# Design review of an antibody Fv against an S4 domain protein

The target was an RNA-binding S4 domain-containing protein from Sphingomonadales.

Target sequence: MRLDKLLFALRLAKSRTLAQRWIAEGHMRRNGVRVLRIDQPVCPGDTLTLPLPDARGAPVLVIEILSLPLRRGPATEARMHYRAVGPALTGADHSP

Starting Fv, with heavy (HC) and light (LC) chains each numbered sequentially: VH: QVQLVQSGAEVKKPGSSVKVSCKASGGTFSESFFSWVRQAPGQGLEYLGWIIPHNGNTYYNEKFKGRVTITADKSTSTAYMELSSLRSEDTAVYYCARNSDEKLDPIPLYYWGQGTMVTVSS VL: DVVMTQSPLSLPVTLGQPASISCRSSQSLLTIDGYNMLYWFQQRPGQSPRRLIYKASNRASGVPDRFSGSGSGTDFTLKISRVEAEDVGVYYCMQGLTTLITFGQGTKLEIK

Computed backbone of the complex, before any changes:
């Protein structure tokens, strides 16, 4: 799935235009590697770094993609497709 | 040209452990997903889990939780799968597999190793 | 878990005749961007599985055009227009929608 569509479908970005700007400006990482292509493919199991506050107010949110969305549903449905992970991509200790 | 070469066949006793290696050549080792799949004799395919060597992130099928450990060594371009507390039901061919190039269309389980027969017998 | 169900499990076919294999998923595999996360693999006797069809209908590199995939959502079909001797083996469908990859039971294709 394209990264820009995924961010919009999961309600992580308010619009596809905002998602595209985050990517183009170099604010995104996939599996610890900077992403600059708005059409970057994203798969289940990928870890994304987002320019959003995490639960502790840090300026960067890291999520793991659990499944691909079938539609842009309500926020509670969107959150079923991912989980928040630590601020660093150091964990071999993932829990699904 | 991507190649995945696995370690040789193993015969194990119940209650022991086995560690299967998968050496990758060609393509990018660090940023790929390396998956492990098994096939009991005359049976279908069963997914065990994966690792991304770049960050060490893993996923395990809950069926095998606590018995399977997947690791990678970037310096040797080798992925490993260790299965502990072996039972006769773990007798199978164990395959490693890698996704396609992420720059094109990342297809899961695109490249396959030759398989490693693990036999668990008394 | 997404359950994948194949039918038939055994498929005897006469050389040169068509073959059809059904795969059904317990939930839709059609993503919001319009792709079905459904894959087909071929395993010839004594060999590793090999990629055949990706995203329901796209032939992988080197796959003959007698193989075609179709379907959307929960119901998918693999077709072989004219079965050849080299097509003997087991065919698996697989879903890639979730982090846990799951396979169908396999369909053993044999020549009558």
């Amino acid at each position: 799935m394209r990264l820009d569509k995924l961010l919009f479908a999961l309600r992580l970005a308010k619009s596809r235009t905002l998602a595209q700007r985050w990517i183009a400006e170099g604010h995104m990482r996939r599996n610890g590697v900077r992403v600059l292509r708005i059409d970057q493919p994203v798969c289940p199991g990928d870890t994304l770094t987002l320019p959003l506050p995490d639960a502790r107010g840090a300026p960067v949110l890291v999520i793991e993609i659990l499944s691909l969305p079938l539609r842009r549903g309500p926020a509670t449905e969107a959150r079923m497709h991912y989980r928040a992970v630590g601020p660093a991509l150091t964990g071999a200790d993932h829990s699904p | 040209q991507v190649q995945l070469v696995q370690s040789g066949a193993e015969v194990k006793k119940p209650g022991s452990s086995v560690k299967v290696s998968c050496k990758a050549s060609g393509g990018t080792f660090s940023e790929s997903f390396f998956s492990w799949v098994r096939q009991a004799p005359g049976q279908g395919l069963e997914y065990l889990g994966w690792i991304i060597p770049h960050n060490g992130n893993t996923y395990y099928n809950e069926k095998f939780k606590g018995r399977v450990t997947i690791t990678a060594d970037k310096s040797t371009s080798t992925a490993y799968m260790e299965l502990s507390s072996l039972r006769s039901e773990d007798t199978a061919v164990y395959y490693c597999a890698r996704n396609s190039d992420e720059k094109l269309d990342p297809i899961p389980l695109y490249y396959w190793g030759q398989g490693t027969m693990v036999t668990v017998s008394s | 878990d997404v359950v994948m169900t194949q039918s038939p499990l055994s498929l005897p076919v006469t050389l040169g005749q068509p073959a059809s294999i059904s795969c059904r998923s317990s939930q839709s595999l059609l993503t919001i961007d319009g792709y079905n996360m459904l894959y087909w693999f071929q395993q010839r006797p004594g060999q590793s599985p090999r990629r055949l069809i990706y995203k329901a209908s796209n032939r992988a590199s080197g796959v003959p055009d007698r193989f075609s995939g179709s379907g959307s959502g929960t119901d998918f079909t693999l077709k072989i227009s004219r079965v050849e001797a080299e097509d003997v083996g087991v065919y698996y469908c697989m879903q890639g929608l979730t982090t846990l990859i799951t396979f169908g039971q396999g369909t053993k294709l044999e020549i009558k």

All structures and effects on binding were computed from a predicted interface, and none was measured.

1. The first change was HC His54Phe. The histidine had hydrogen-bonded to the backbone of target Asn31 and rested against Val33. Where this change was made, predicted affinity slipped. The variant could not be placed reliably, possibly because a phenyl ring cannot replace the histidine's hydrogen bond. His54 stayed.

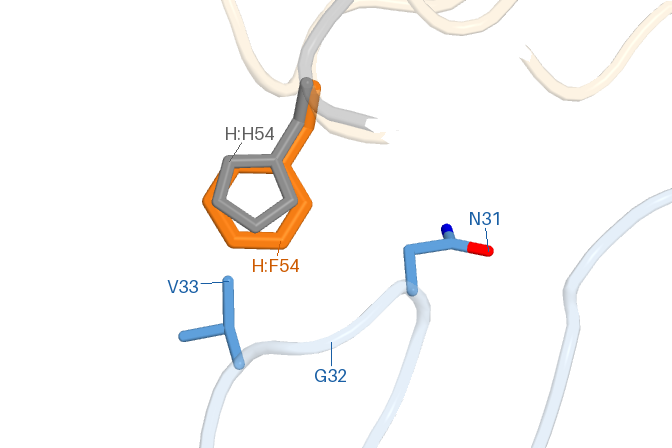
HC His54Phe overlaid on the earlier pose, with the old side chain gray, the new one orange, and target Asn31, Gly32 and Val33 blue. Each close-up shows one of several predicted models, with close polar atoms joined by dashes; the text follows the consensus of the predictions, so the two can differ.

2. HC Asn57His replaced an amide that hydrogen-bonded to target Thr47. The modeled complex suggested looser binding than in the best design so far. The Fv took a different pose, with the histidine only grazing target Ser67, Met80 and His81. The ring may have been too bulky for the site beside Thr47, and Asn57 was kept.

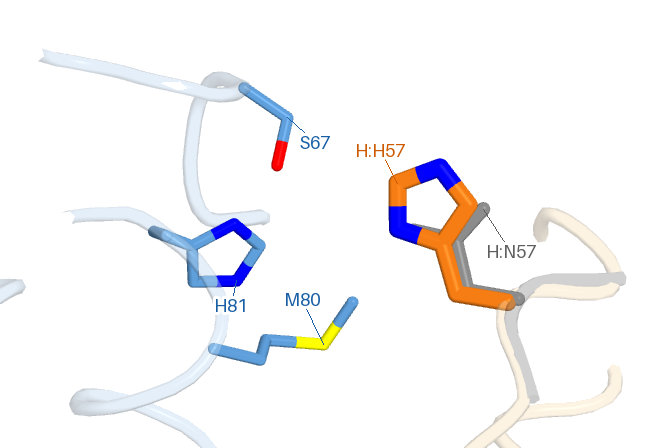
HC Asn57His near target Ser67, Met80 and His81, with the old binder overlaid on the new pose.

3. LC Thr99Leu removed a hydroxyl that bonded to the target backbone at Gly45, Ile65 and Leu66; the threonine's main chain also paired with Leu66. The variant showed poorer predicted binding and was dropped. No dependable pose emerged. Leucine probably offered nothing to those polar backbone groups.

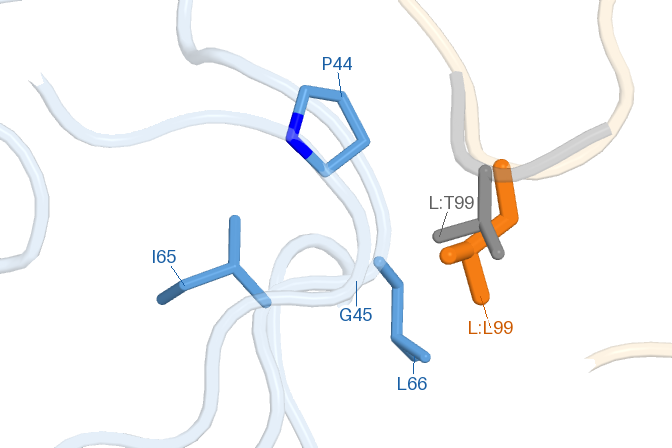
LC Thr99Leu with target Pro44, Gly45, Ile65 and Leu66.

4. LC Thr99Arg replaced the same threonine, bonded to target Gly45, Ile65 and Leu66. With it applied, predicted binding was enhanced, and the change was carried forward. Arginine kept the main-chain bond to Leu66, lay against Pro44 and Leu66, and formed a salt bridge with target Glu64. Elsewhere, LC Asp33 gained a bond to the backbone of target Arg2. The charge pairing and packing apparently outweighed both the lost hydroxyl bonds and the nearby positive charge of target Arg83.

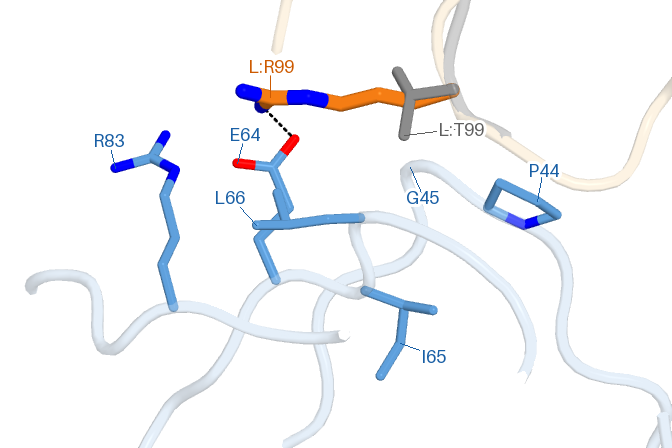
LC Thr99Arg with target Pro44, Glu64, Leu66 and Arg83.

5. LC Asp33Asn neutralized a residue that touched target Met1, bonded to the Arg2 backbone and formed a salt bridge with Lys5. Its computed effect on binding was strongly unfavorable, so Asp33 remained. The complex had no trustworthy pose. Since asparagine is nearly the same shape, the lost negative charge was the likely cause.

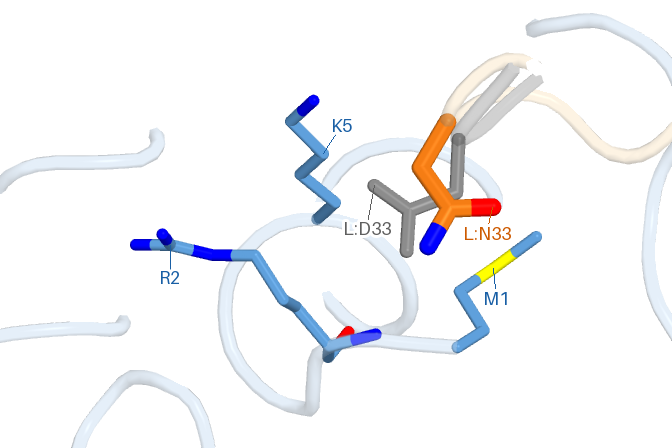
LC Asp33Asn overlaid on the earlier pose, beside target Met1, Arg2 and Lys5.

6. LC Asp33Trp put a large aromatic in place of that aspartate beside target Met1, Arg2 and Lys5. Predicted affinity fell steeply, and the change was discarded. Again the Fv could not be placed with confidence. Both replacements lacked a carboxylate to complement the target's basic N-terminus, and tryptophan may also have crowded it.

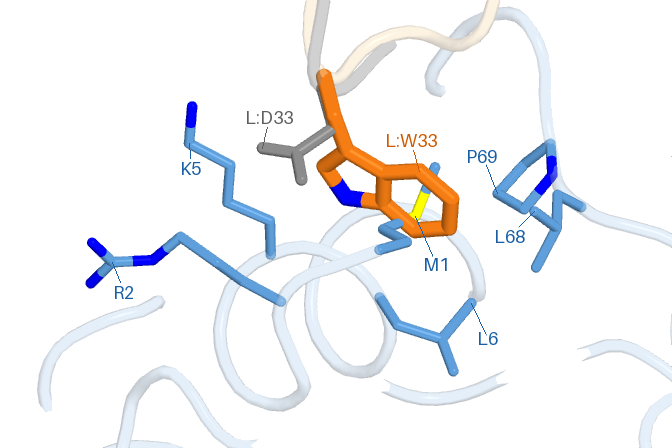
LC Asp33Trp overlaid on the earlier pose, near target Met1, Arg2, Lys5 and Leu68.

7. LC Thr31Tyr enlarged a residue nestled against target Met1 and Leu68. The model suggested that this loosened binding, and Thr31 was retained. In a different pose, tyrosine bonded to target Tyr82 and the Leu10 backbone and contacted Arg11, Ala75 and Arg79. The ring probably did not fit the original site, and the new contacts did not appear to compensate.

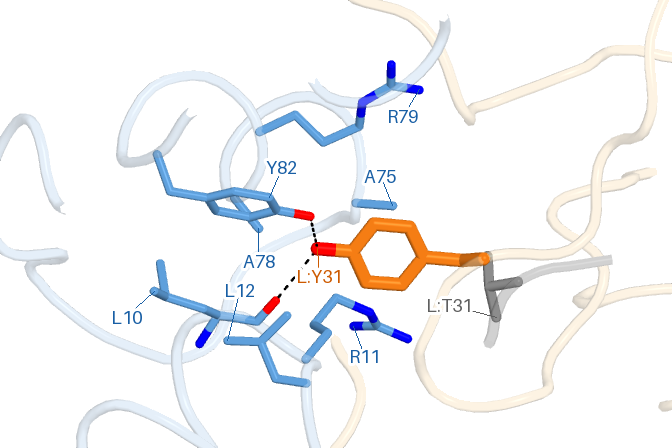
LC Thr31Tyr near target Leu10, Arg11, Ala75, Arg79 and Tyr82, with the old binder overlaid on the new pose.

8. HC Asn57Met replaced an asparagine that bonded to target Thr47 and by now also touched Leu89 and bonded to its backbone. The variant showed much poorer predicted binding and was set aside. The pose shifted, leaving methionine against target Met80 and His81. As with histidine, a larger side chain seemed unable to preserve the Thr47 bond.

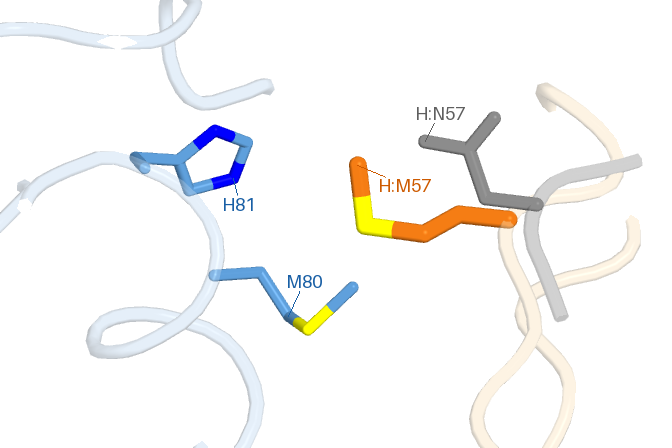
HC Asn57Met near target Met80 and His81, with the old binder overlaid on the new pose.

9. HC Phe33Tyr added a hydroxyl to a ring lying against target Gly45 and Asp46. With it applied, modeled binding was greatly enhanced, and this became the best design so far. Tyrosine hydrogen-bonded to the backbone of both residues and to the Asp46 side chain, probably satisfying polar groups that phenylalanine could only cover. Meanwhile LC Ile32 lost a main-chain bond to target Leu70, and LC Asp33 lost its Arg2 bond and Lys5 salt bridge, so those two links alone may not explain the sensitivity of Asp33.

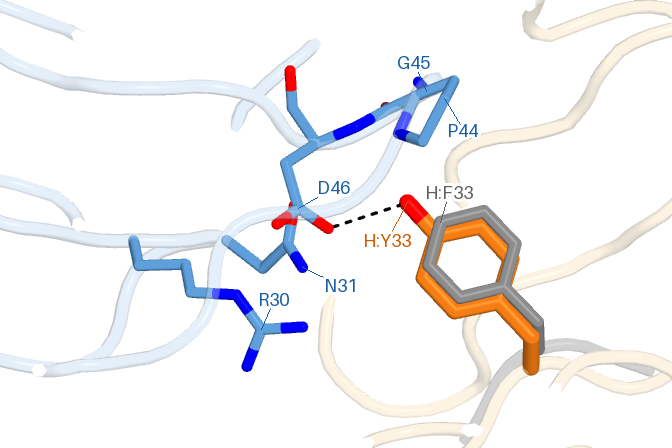
HC Phe33Tyr with target Pro44, Gly45 and Asp46.

10. LC Arg99Thr restored the starting residue, removing the arginine's salt bridge with target Glu64 and its packing against Pro44, Glu64 and Leu66. The predicted effect was strongly unfavorable, and Arg99 stayed. Threonine recovered its bonds to the target backbone, and LC Asp33 regained its links to Arg2 and Lys5. However, HC Tyr33 lost its bond to target Gly45, HC Glu102 its salt bridge with Arg30, and HC Lys103 its backbone bond to Arg37. Arginine may therefore have helped seat the heavy chain too.

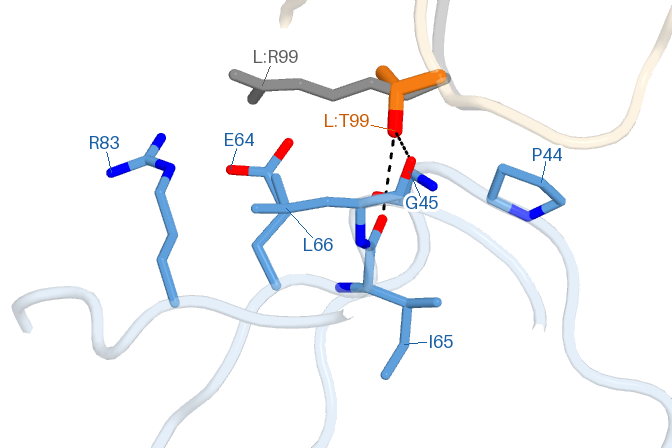
LC Arg99Thr with target Pro44, Gly45, Glu64, Ile65 and Leu66.

11. HC Leu104Pro altered a CDR-H3 residue that only brushed target Pro41. Where this change was made, predicted affinity climbed, and it was carried forward. Proline's contact was just as marginal, so direct packing did not explain the gain. HC Glu31 picked up contact with target Val33, HC His54 with Gly32, and HC Asn55 a bond to the Leu89 backbone, while HC Lys103 lost its bond to Arg37. Proline may have stiffened the loop in a useful shape.

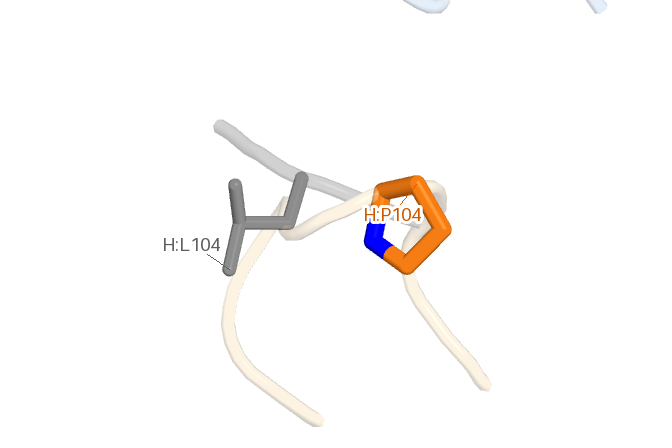
HC Leu104Pro, with no target residue close enough to draw.

12. HC Tyr33Ile removed the ring that lay on target Gly45 and the hydroxyl that bonded to Asp46 and the backbone from Pro44 to Asp46. The modeled complex suggested far looser binding, so Tyr33 was kept. Isoleucine scarcely reached Asp46, and HC Asn57 lost hold of target Leu89, although HC His54 regained its bond to Asn31. A short, nonpolar side chain presumably could supply neither the packing nor the hydrogen bonds.

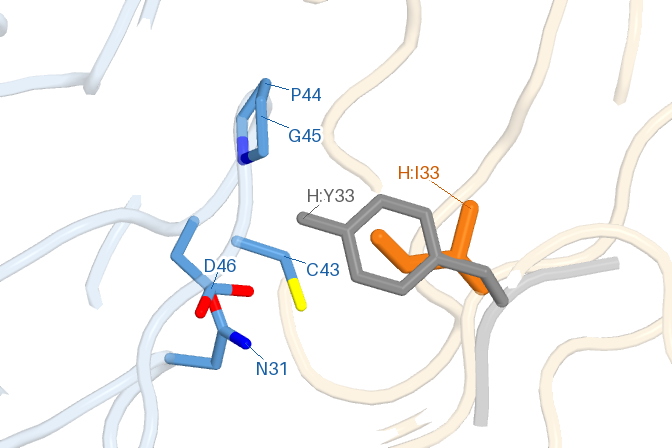
HC Tyr33Ile with target Pro44, Gly45 and Asp46.

13. HC Asn57Asp put a charge on the residue engaging target Thr47 and Leu89. The variant showed essentially unchanged predicted binding, and the best design so far kept asparagine. Aspartate held the Thr47 bond but gave up Leu89, as did HC Asn55, and LC Asp33 lost contact with target Lys5. Set beside histidine and methionine, this suggested that a short polar partner for Thr47 mattered more than the Leu89 contacts.

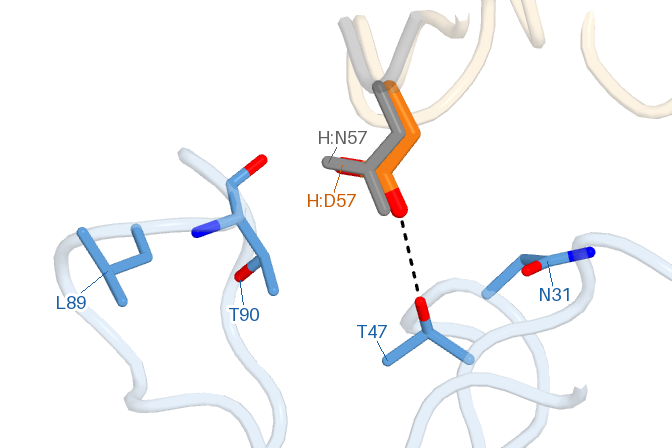
HC Asn57Asp with target Asn31, Thr47, Leu89 and Thr90.

14. LC Leu97Phe replaced a leucine that sat against target Leu68 and Leu70 and shared a main-chain bond with Leu68. With it applied, expected binding was sharply reduced, and Leu97 remained. No reliable pose was obtained. Although the patch is hydrophobic, the larger, rigid ring may have prevented the two backbones from pairing.

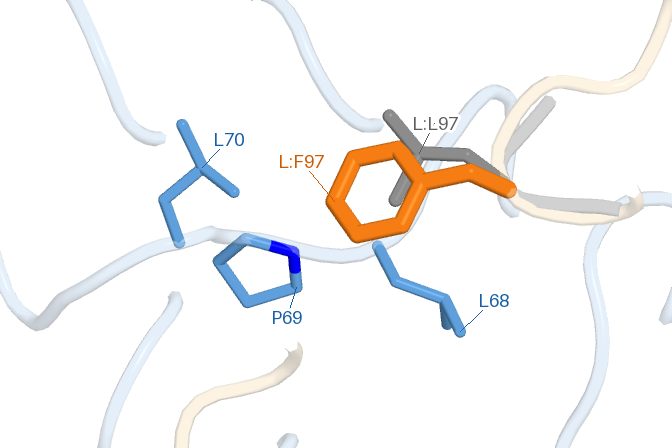
LC Leu97Phe with target Leu68, Pro69 and Leu70.

15. LC Thr98Leu changed a residue resting against target Ser67. Its computed effect was strongly unfavorable, so Thr98 stayed. Leucine still touched Ser67, and LC Arg99 gained contact with target Gly45, while HC Asn55 and Asn57 lost their links to Leu89. Similar losses were tolerated in round 13, so the contacts did not explain this result.

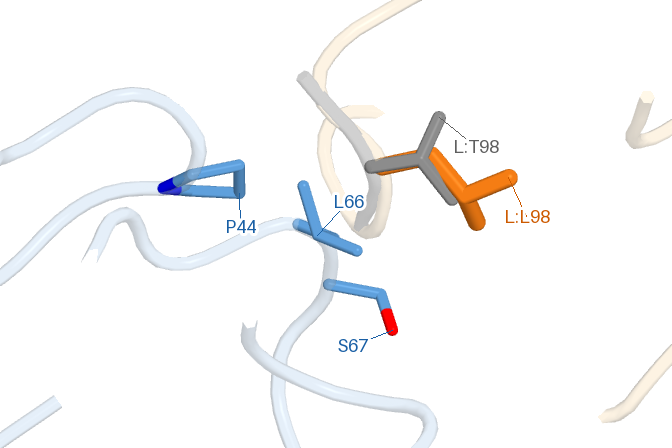
LC Thr98Leu with target Pro44, Leu66 and Ser67.

The best design overall combined LC Thr99Arg, HC Phe33Tyr and HC Leu104Pro. It was predicted to bind far better than the start, with a confidently modeled interface.

Final sequence: VH: QVQLVQSGAEVKKPGSSVKVSCKASGGTFSESYFSWVRQAPGQGLEYLGWIIPHNGNTYYNEKFKGRVTITADKSTSTAYMELSSLRSEDTAVYYCARNSDEKPDPIPLYYWGQGTMVTVSS VL: DVVMTQSPLSLPVTLGQPASISCRSSQSLLTIDGYNMLYWFQQRPGQSPRRLIYKASNRASGVPDRFSGSGSGTDFTLKISRVEAEDVGVYYCMQGLTRLITFGQGTKLEIK

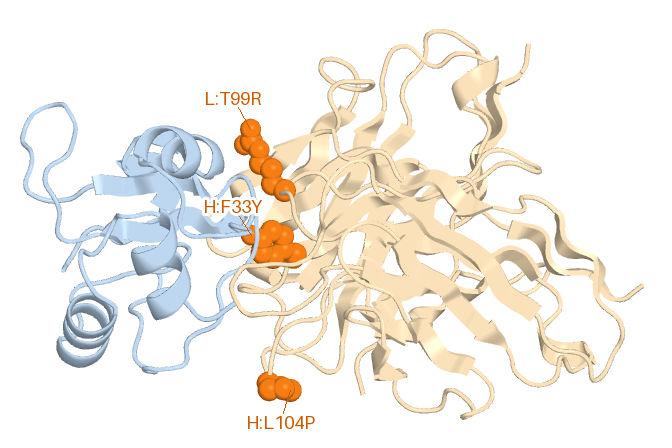
The whole final complex, with the target pale blue, the binder pale orange and side chains that differ from the start as orange spheres.

The predictions favored a binder that engaged two target stretches, Pro44 to Asp46 and Glu64 to Leu70. The first was best served by tyrosine at HC 33, offering both a ring and a hydroxyl. The second suited a long, positive arginine at LC 99 to reach Glu64, threonine at LC 98 and leucine at LC 97, with main-chain bonds to target Leu66 and Leu68.

Around this core, the models preferred an acidic residue at LC 33, a small one at LC 31, a polar ring at HC 54, asparagine or aspartate at HC 57, and proline at HC 104. The salt bridge from HC Glu102 to target Arg30 and the broad packing of LC Ile32 were also part of the interface, though neither residue was varied. The predictions argued against removing the ring at HC 33 or the charges at LC 33 and LC 99, against swapping polar contact residues for hydrophobic ones, and against added bulk at HC 57, LC 31 or LC 97.